The binder covered a strongly basic surface on a TIGR03085 family metal-binding protein from Nesterenkonia. The patch ran from a helix across neighbouring strands to an arginine-rich loop, and the binder, an antibody Fv, met it with loops from both its heavy and light chains.

Target sequence: MESTAARERHSLATALSQVSPDAPTLCEGWAARDLALHIVTRDRRPDALLSTQLPLLSGLGRRRLAPLEALSYDELVDRVAEGPGRGSPSSRRVVNDLMNSAEFYIHTEDVLRAQPAYSPQQKRPISEALRRKLWNQSTKTFFALAARKQRHRLTYRAPGFGPVTLGRRADPPAHIEGDVEDLVLWASGREGAAEVQLTAD

Starting antibody: VH: QVQLQQPGAELVQPGTSVRLSCKASGYISTDDEMHWVKQRPGQGLEWIGEIYPGDGKTNYNEKFKTKATLTVDKSSSTAYMQLSSLTSEDSAVYYCTREEEFEEGFDYWGQGTLVTVSA VL: DIQMTQSPASLSASVGETVTITCRASGNVDLRVAWYQQKQGKSPQLLVYNNDDLEDGVPSRFSGSESGTQYSLKINSLQPEDFGSYYCQHHLNTPLTFGSGTKLELK

This is the structural model for those sequences.
């Protein structure tokens, strides 16, 4: 049975295949090609990506990434769909298990909702299983962090979920309502693309 | 790991003030909260208030809003509570306690300071 | 302000018995209920938070549950070290009120 994360990976690959490499994304500074390259790099060369973050190894890390950076956009999108590929079996399962459904969902929407023609009526449906994972993963990550950054005691509400109240008790209370997936986008920094209603008390 | 150290006892006169200390040792994040709790002999627990060490913001139980003042000295990892205009009703054990940033209960408690307001 | 009405005030039981202590919240607390144990002369110790999450190191014979606005602490198969006082508390919004307590005594 295919995992929720694997299904969302395919959704991301499909979204990328439907736009040009120069298409905008909600990730500031990244076009669609940059996002695709990011995913492929994390899938296939996490060792090289980690090496670029170390001062003494950064040049070596960049040389190890150059073959991926030379791929065409169509080749990158194919690699996004394949995932870690048929390399080491242990690295394939570990990478898939580490990349959660929320990350792939958010990045799929980073492509879809950034296009000029996008409207809320085009919002894709998601499974109840994915919705539950997004909610459960977010209550102690994105939702809590967003409430603290916004300096609000936020009560999150979605149909069939919550309420959950996060943030500091000393911060002014507020409410935010929307579908789970929009609350996750809002809390992860994609406020302008999320269909939510924020109200002060 | 985390320990909250409080003096064992304070004997004080009516009408005066006292400042109770609570020194934290071990790891405490600036996102954690410090709380104070009152317990009179043979009685239950009363929440006094909270303070956020990162910026010093406080919330008080309204019952204690004019009685207690909470402060923190971040450089010494010490929380303080000043009790003013002491009366016999203030004779109690006073606990400091910690709550992690996710507000998941008071997981570390000081030993408590017994304040006795003599007649 | 949310009040936590705790019952019973005292309870006598034998080692090996199962007991239940309850708290009724006067309003919505979003399952943000904690339970504390306090032995004579000692500081309170956290047992349960968020209604049914056990604090690390707390034996599995302790459990929390909820029905509507009623919250319960259940202690299965009492041990000698379980006698003492128990307090509920909501930890949603200030004031973070405690229940009045339950003294659990050896019969």
């Amino acid at each position: 049975m295919e995992s929720t994360a694997a299904r969302e990976r395919h959704s991301l690959a499909t979204a990328l295949s439907q736009v040009s490499p120069d298409a905008p994304t909600l990730c500031e500074g990244w076009a669609a090609r940059d996002l695709a390259l990011h995913i492929v790099t994390r899938d296939r060369r996490p060792d090289a990506l980690l090496s670029t973050q170390l001062p003494l190894l950064s040049g070596l890390g960049r040389r190890r990434l150059a073959p991926l950076e030379a791929l065409s956009y169509d080749e990158l999108v194919d690699r996004v769909a394949e995932g870690p590929g048929r390399g080491s079996p242990s690295s394939r399962r570990v990478v898939n298990d580490l990349m959660n459904s929320a990350e792939f969902y958010i990045h799929t929407e980073d492509v879809l909702r950034a296009q000029p023609a996008y409207s809320p009526q085009q919002k894709r449906p998601i499974s109840e299983a994915l919705r539950r994972k997004l909610w459960n993963q977010s209550t102690k990550t994105f939702f809590a962090l967003a409430a603290r950054k916004q300096r609000h005691r936020l009560t999150y509400r979605a149909p069939g979920f919550g309420p959950v109240t996060l943030g500091r008790r000393a911060d002014p209370p507020a409410h935010i309502e929307g579908d789970v997936e929009d609350l996750v986008l809002w809390a992860s920094g994609r406020e302008g693309a999320a269909e939510v209603q924020l109200t002060a008390d | 790991q985390v320990q909250l150290q409080q003096p064992g006892a304070e004997l004080v006169q009516p009408g005066t003030s006292v400042r109770l200390s609570c020194k934290a040792s071990g790891y405490i994040s600036t996102d954690d909260e410090m709380h104070w709790v009152k317990q009179r002999p043979g009685q239950g627990l009363e929440w006094i208030g909270e303070i956020y060490p990162g910026d010093g913001k406080t919330n008080y139980n309204e019952k204690f809003k004019t009685k207690a003042t909470l402060t923190v000295d971040k450089s010494s990892s010490t929380a303080y509570m000043q009790l003013s205009s002491l009366t016999s009703e203030d004779s109690a054990v006073y606990y400091c306690t910690r709550e992690e940033e996710f507000e998941e209960g008071f997981d570390y408690w000081g030993q408590g300071t017994l304040v006795t307001v003599s007649a | 302000d949310i009040q936590m009405t705790q019952s019973p005030a005292s309870l006598s039981a034998s080692v090996g018995e199962t007991v239940t202590i309850t708290c009724r919240a006067s309003g919505n607390v979003d399952l943000r209920v904690a339970w504390y144990q306090q032995k004579q002369g000692k500081s309170p110790q956290l047992l349960v938070y968020n209604n049914d999450d056990l604090e690390d190191g707390v034996p599995s014979r302790f459990s929390g549950s909820e029905s509507g606005t009623q919250y319960s602490l259940k202690i299965n198969s009492l041990q000698p070290e379980d006698f003492g006082s128990y307090y509920c508390q909501h930890h949603l919004n200030t004031p973070l009120t405690f229940g009045s307590g339950t003294k659990l005594e050896l019969k």

Numbering is sequential along each chain and follows no antibody scheme. Antibody residues are marked heavy or light, and all others belong to the target. Every structure here was predicted, and every change in binding came from a computational assessment of those structures, with nothing measured.

In the starting model, acidic heavy-chain residues formed salt bridges with K140, R148, R151, R153, R168 and R169. Both chains surrounded R169, with heavy E33, E50, E99 and E103 supplying negative charge and light T94 and L96 resting against it. A script chose the mutations, and each trial was built on and compared with the best design so far, called the baseline.

## Trial 1: heavy D55S and E103I

These mutations removed two carboxylates. Heavy D55, in CDR-H2, had formed salt bridges with R151 and R168, while heavy E103, in CDR-H3, had paired with R153 and R169 and also lay against the latter.

The pair was predicted to be very harmful, and the starting design remained the baseline. The variant could not be placed reliably on the target, so its contacts were unknown. Losing negative charge opposite so many arginines was a plausible cause, though neither mutation could be blamed individually.

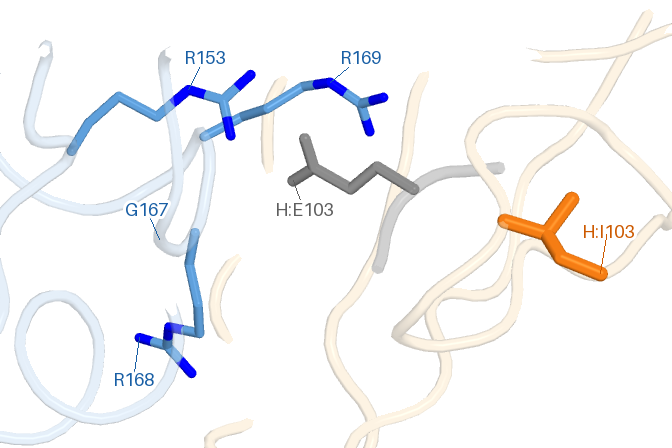
Heavy E103I near R153, R168 and R169, with the variant laid onto the earlier pose; in these close-ups the old side chain is gray, the new one orange and target residues blue. Throughout, dashed lines are the polar contacts of just the one model drawn; the description keeps to bonds found in a majority of the models.

## Trial 2: heavy F102I

An aromatic ring in CDR-H3 gave way to a smaller, branched side chain. Heavy F102 had rested on K140 and A144.

The modelled interface improved, and this variant became the baseline. Heavy I102 packed against L145 in the target helix, and heavy E101 gained packing on R148. Isoleucine may have fitted the helix surface better than a broad, rigid ring. Heavy E103 meanwhile lost its hold on R169, which suggested that this salt bridge was dispensable.

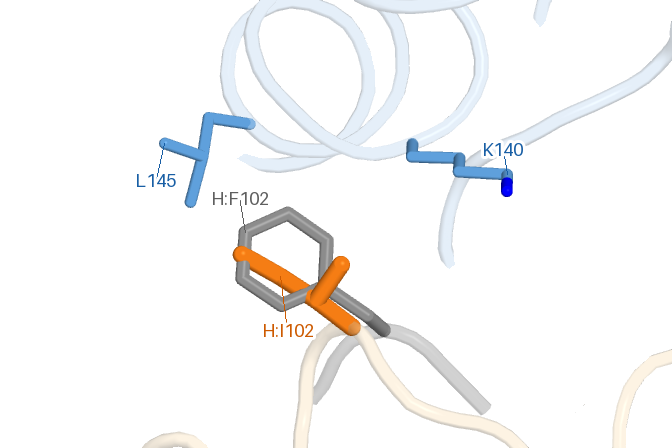
Heavy F102I beside K140 and L145, with the old binder laid onto the new pose.

## Trial 3: light L31F and L92N

Light L31, in CDR-L1, had no consistent contact with the target. Light L92, in CDR-L3, made a backbone hydrogen bond with R153.

Together the mutations were predicted to be harmless but brought no gain, so neither was kept. Light F31 reached T139, K140 and L166, and light N92 retained the backbone bond. Light N50 and D52 also engaged K140, while light T94 lost its packing on R169. Gains and losses may have cancelled: a longer set of contacts did not guarantee a better prediction.

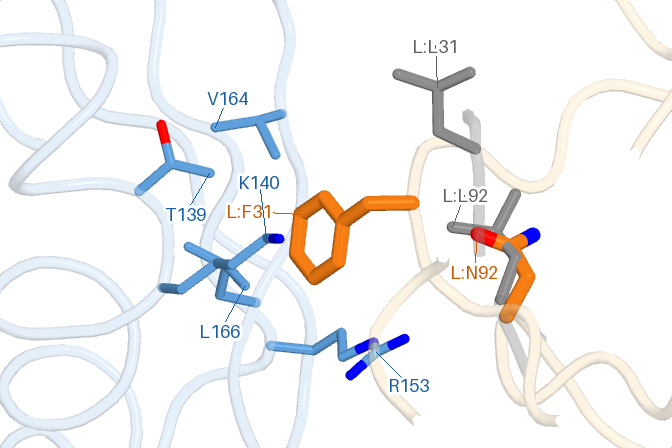
Light L31F and L92N with T139, K140, R153, V164 and L166.

## Trial 4: light T94I

Light T94, in CDR-L3, had packed against R169. Isoleucine kept its branched shape but was larger and lacked the hydroxyl.

The modelled interface was essentially unchanged, and the baseline stood. Light I94 only grazed R169, so the extra hydrocarbon apparently found no useful surface to cover.

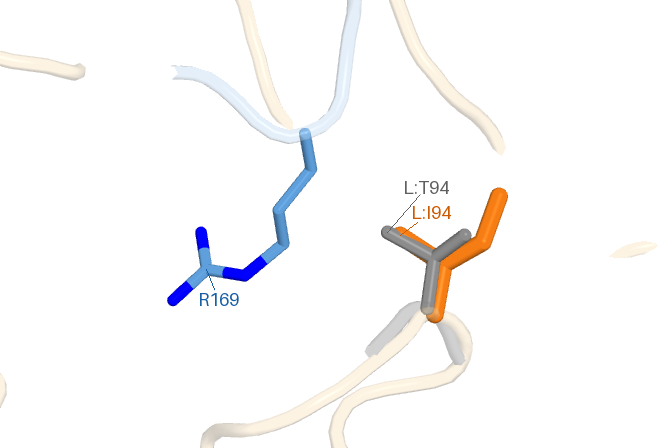
Light T94I next to R169.

## Trial 5: light R32N

Light R32, in CDR-L1, hydrogen-bonded to the backbone of T165 but also sat near the positive charge of R153. The mutation substituted a short, neutral amide.

This was predicted to be harmful and was dropped. Light N32 made little contact with either residue. Heavy E104 and light H91 picked up R153, and light L31 reached V164, but light T94 slipped off R169. The bond to T165 may have been worth more than relief from charge repulsion.

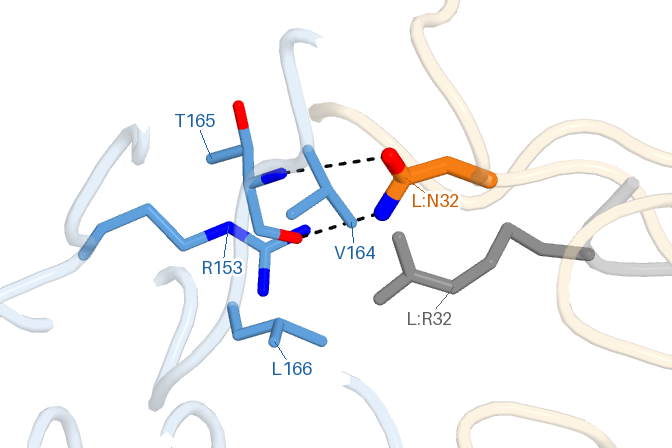
Light R32N facing R153, V164, T165 and L166.

## Trial 6: light L96F

Light L96, in CDR-L3, lay against R169, and this mutation put an aromatic ring in its place.

The modelled interface deteriorated sharply, so the leucine stayed. No dependable binding arrangement emerged. Aromatic rings can stack well on arginine, but this position usually lies near the junction of the heavy and light domains, and the larger ring may have crowded the space around R169.

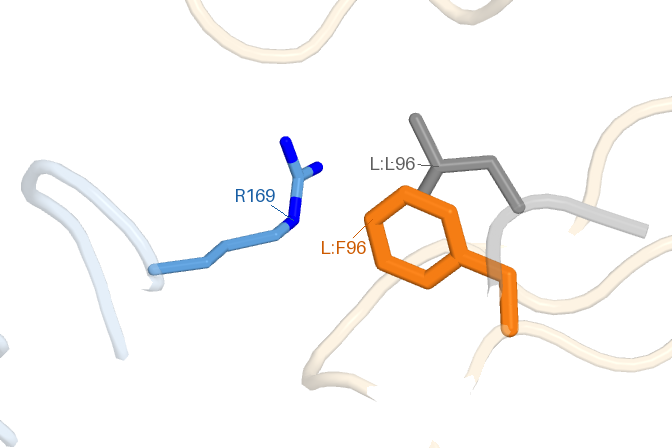
Light L96F beside R169.

## Trial 7: heavy D55Q and light L96I

Heavy D55, the partner of R151 and R168, became a longer, neutral residue. Light L96, which packed on R169, kept its size but branched closer to the backbone.

A large deterioration followed in the model, and both mutations were discarded. Again the pose was too uncertain to read contacts from. Lost charge, altered shape beside R169 or both could have been responsible. Each position had now been changed in two poor variants, although heavy D55 had never been changed alone.

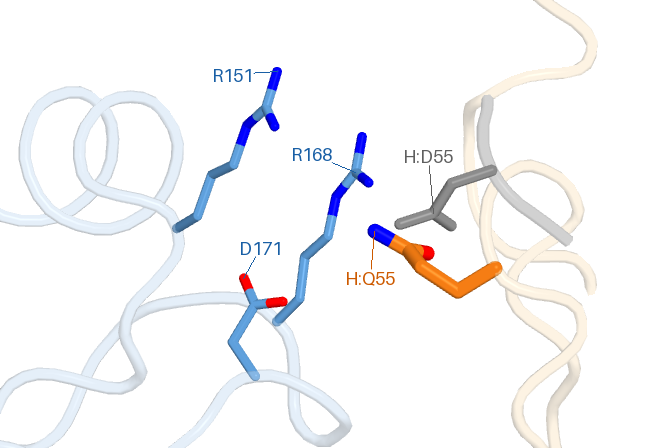
Heavy D55Q near R151, R168 and D171.

## Trial 8: light L31F and T94V

Light L31, still without a steady partner, again became phenylalanine. Light T94, resting on R169, became valine, which has nearly the same shape with a methyl in place of the hydroxyl.

The combination was predicted to be helpful and joined heavy F102I in a new baseline. Light F31 packed on K140, light N50 added packing and a backbone hydrogen bond there, and light D52 formed a salt bridge with it. Light V94 stayed against R169.

Similar K140 contacts had appeared in trial 3, but there the packing at light position 94 was lost. Gaining the former while keeping the latter may have made the difference. Neither mutation was tested alone, so the credit belonged to the pair.

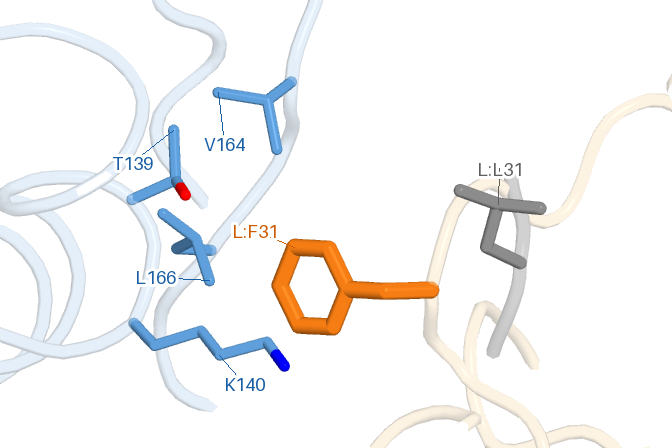
Light L31F with T139, K140, V164 and L166.

## Trial 9: heavy I102F and light L92N

Heavy I102, now packed on A144 and L145, reverted to phenylalanine. Light L92, bonded through its backbone to R153, became asparagine.

These mutations were predicted to be strongly harmful and were not carried forward. Heavy F102 touched A144, L145 and R148, light N92 kept its bond, and heavy K57 gained a salt bridge with D171. However, the backbone hydrogen bonds from heavy E101 to R148 and from light N50 to K140 disappeared. The ring may have displaced its neighbours, in keeping with trial 2, though light L92N could have contributed.

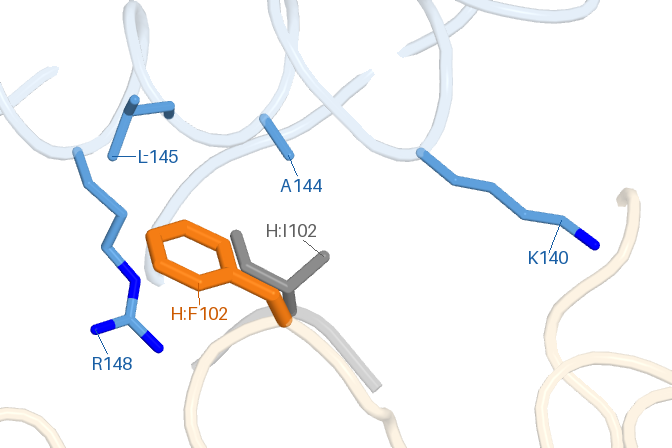
Heavy I102F against K140, A144, L145 and R148.

## Trial 10: heavy D31E

In the baseline, heavy D31 of CDR-H1 held R148 through a backbone hydrogen bond. Glutamate lengthened the side chain and preserved its charge.

The change was predicted to be harmless, with no advantage to justify keeping it. Heavy E31 made the same bond, which probably depended little on side-chain length.

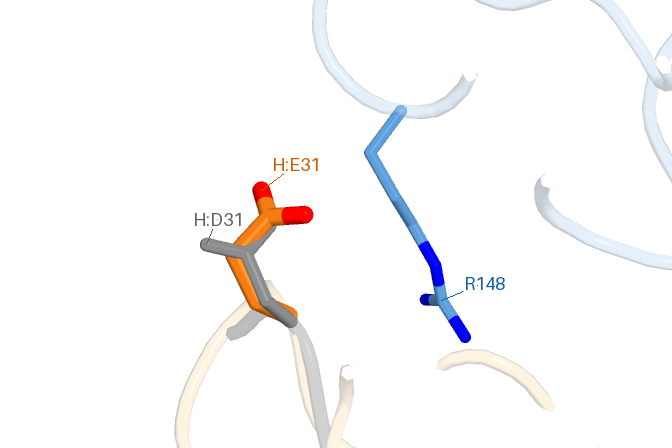
Heavy D31E next to R148.

## Trial 11: heavy E101D

This mutation shortened an acid in CDR-H3. Heavy E101 had both packed on R148 and made a backbone hydrogen bond with it.

The modelled interface held steady, and the baseline was retained. Heavy D101 preserved both interactions, suggesting that here too either acid could serve.

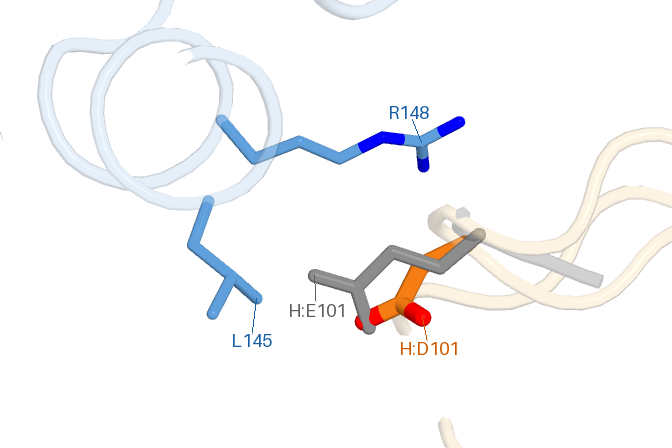
Heavy E101D beside L145 and R148.

## Trial 12: heavy I102F and light R32N

Two earlier mutations were combined. Heavy I102 had been packing on A144 and L145, while light R32 bonded to the T165 backbone close to R153.

The modelled interface deteriorated greatly, and neither was adopted. Heavy F102 still touched both helix residues, but light N32 lost the T165 bond. New salt bridges from heavy E101 to R148 and heavy E104 to R153, along with a bond from light H91 to R153, did not compensate. Both incoming residues had fared worse in single-mutation comparisons, so both probably contributed.

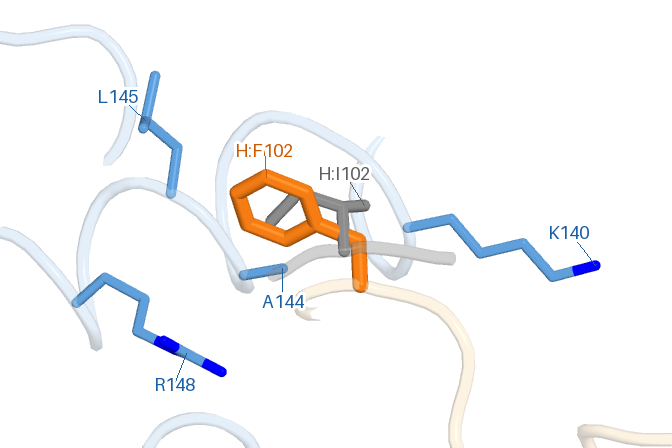
Heavy I102F with K140, A144, L145 and R148.

## Trial 13: light R32H

Light R32, bonded to the T165 backbone and near the like charge of R153, was replaced by histidine, which is mostly neutral and can donate a hydrogen bond.

Histidine was predicted to be harmless but no better, so arginine stayed. Light H32 kept the T165 bond without the charge conflict, and light F31 gained packing on V164 and L166. Set beside the asparagine variants, this suggested that reaching the T165 backbone mattered more than the charge at this position.

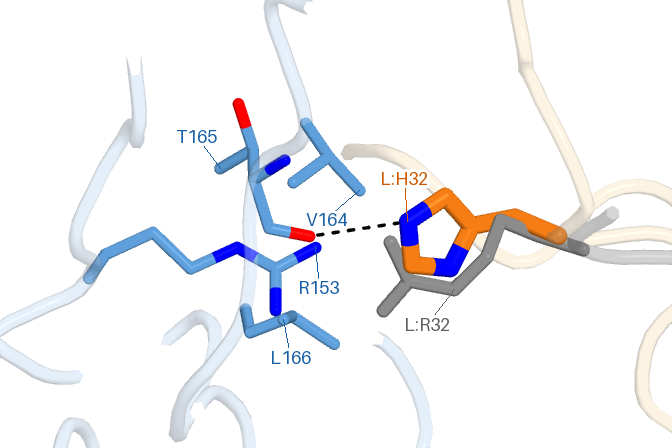
Light R32H facing R153, V164, T165 and L166.

## Trial 14: heavy K57S and N59Y

Both mutations fell in CDR-H2. Heavy K57 packed on A170 while sitting near the positive R168, and heavy N59 only brushed R169 and A170.

The prediction was that the pair was severely harmful, which left the baseline in place. The model settled on no trustworthy pose. Serine may have given up useful packing, or tyrosine may have been too bulky beside the loop, but there were no contacts to distinguish these explanations.

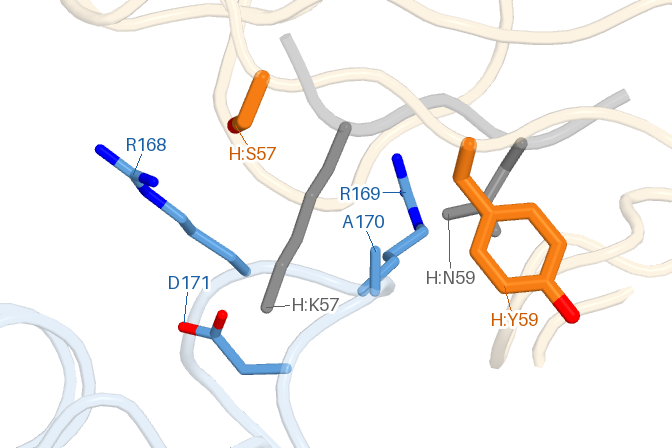
Heavy K57S and N59Y near R168, R169, A170 and D171.

## Trial 15: heavy E99D

Heavy E99, in CDR-H3, formed a salt bridge with R169. Aspartate drew the same charge closer to the backbone.

Little changed in the modelled interface overall, and the mutation was not kept. Heavy D99 scarcely reached R169, so the contacts did not explain the tolerance. Heavy E33 and E50 may have supplied enough countercharge.

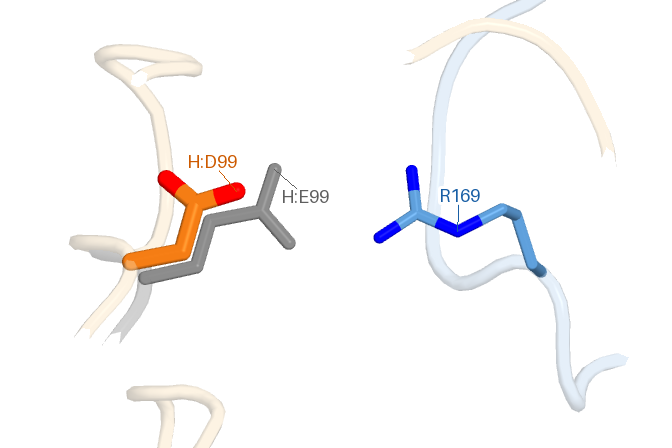
Heavy E99D next to R169.

## The resulting design

The best design came from trial 8 and carried heavy F102I, light L31F and light T94V. It was predicted to bind better than the starting antibody, with moderate confidence in the modelled interface.

Final antibody: VH: QVQLQQPGAELVQPGTSVRLSCKASGYISTDDEMHWVKQRPGQGLEWIGEIYPGDGKTNYNEKFKTKATLTVDKSSSTAYMQLSSLTSEDSAVYYCTREEEIEEGFDYWGQGTLVTVSA VL: DIQMTQSPASLSASVGETVTITCRASGNVDFRVAWYQQKQGKSPQLLVYNNDDLEDGVPSRFSGSESGTQYSLKINSLQPEDFGSYYCQHHLNVPLTFGSGTKLELK

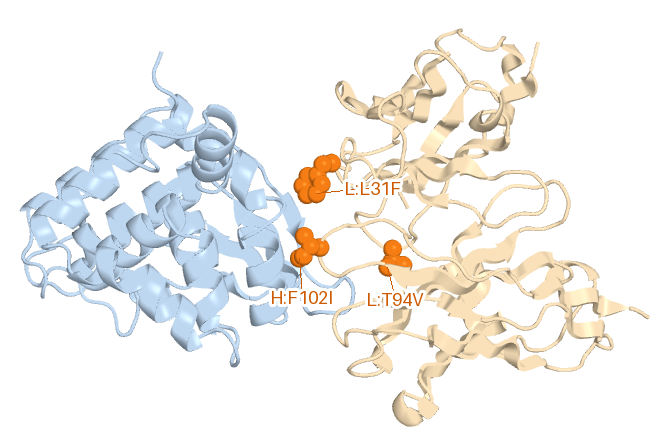
The whole final complex, with the target pale blue, the binder pale orange and side chains that differ from the start shown as orange spheres.

## What this target wanted from a binder

The predictions favored acids facing the basic patch: heavy E33, E50 and E99 around R169, and heavy D55 between R151 and R168. Heavy Y52 and K57 packed against the same target loop. Either acid was tolerated at heavy positions 31, 99 and 101.

Nonpolar positions appeared more sensitive to shape. The models favored isoleucine at heavy 102 against A144 and L145, and leucine at light 96 against R169. Light V94 on R169 was favored together with light F31 on K140, a lysine also held by light N50, D52 and D53. Light position 32 did best with a side chain able to bond to the T165 backbone, whether arginine or histidine.

The predictions argued against phenylalanine at heavy 102 or light 96 and against asparagine at light 32. On the less direct evidence of paired mutations, they also discouraged neutralizing heavy D55 or changing heavy K57 and N59 together to serine and tyrosine.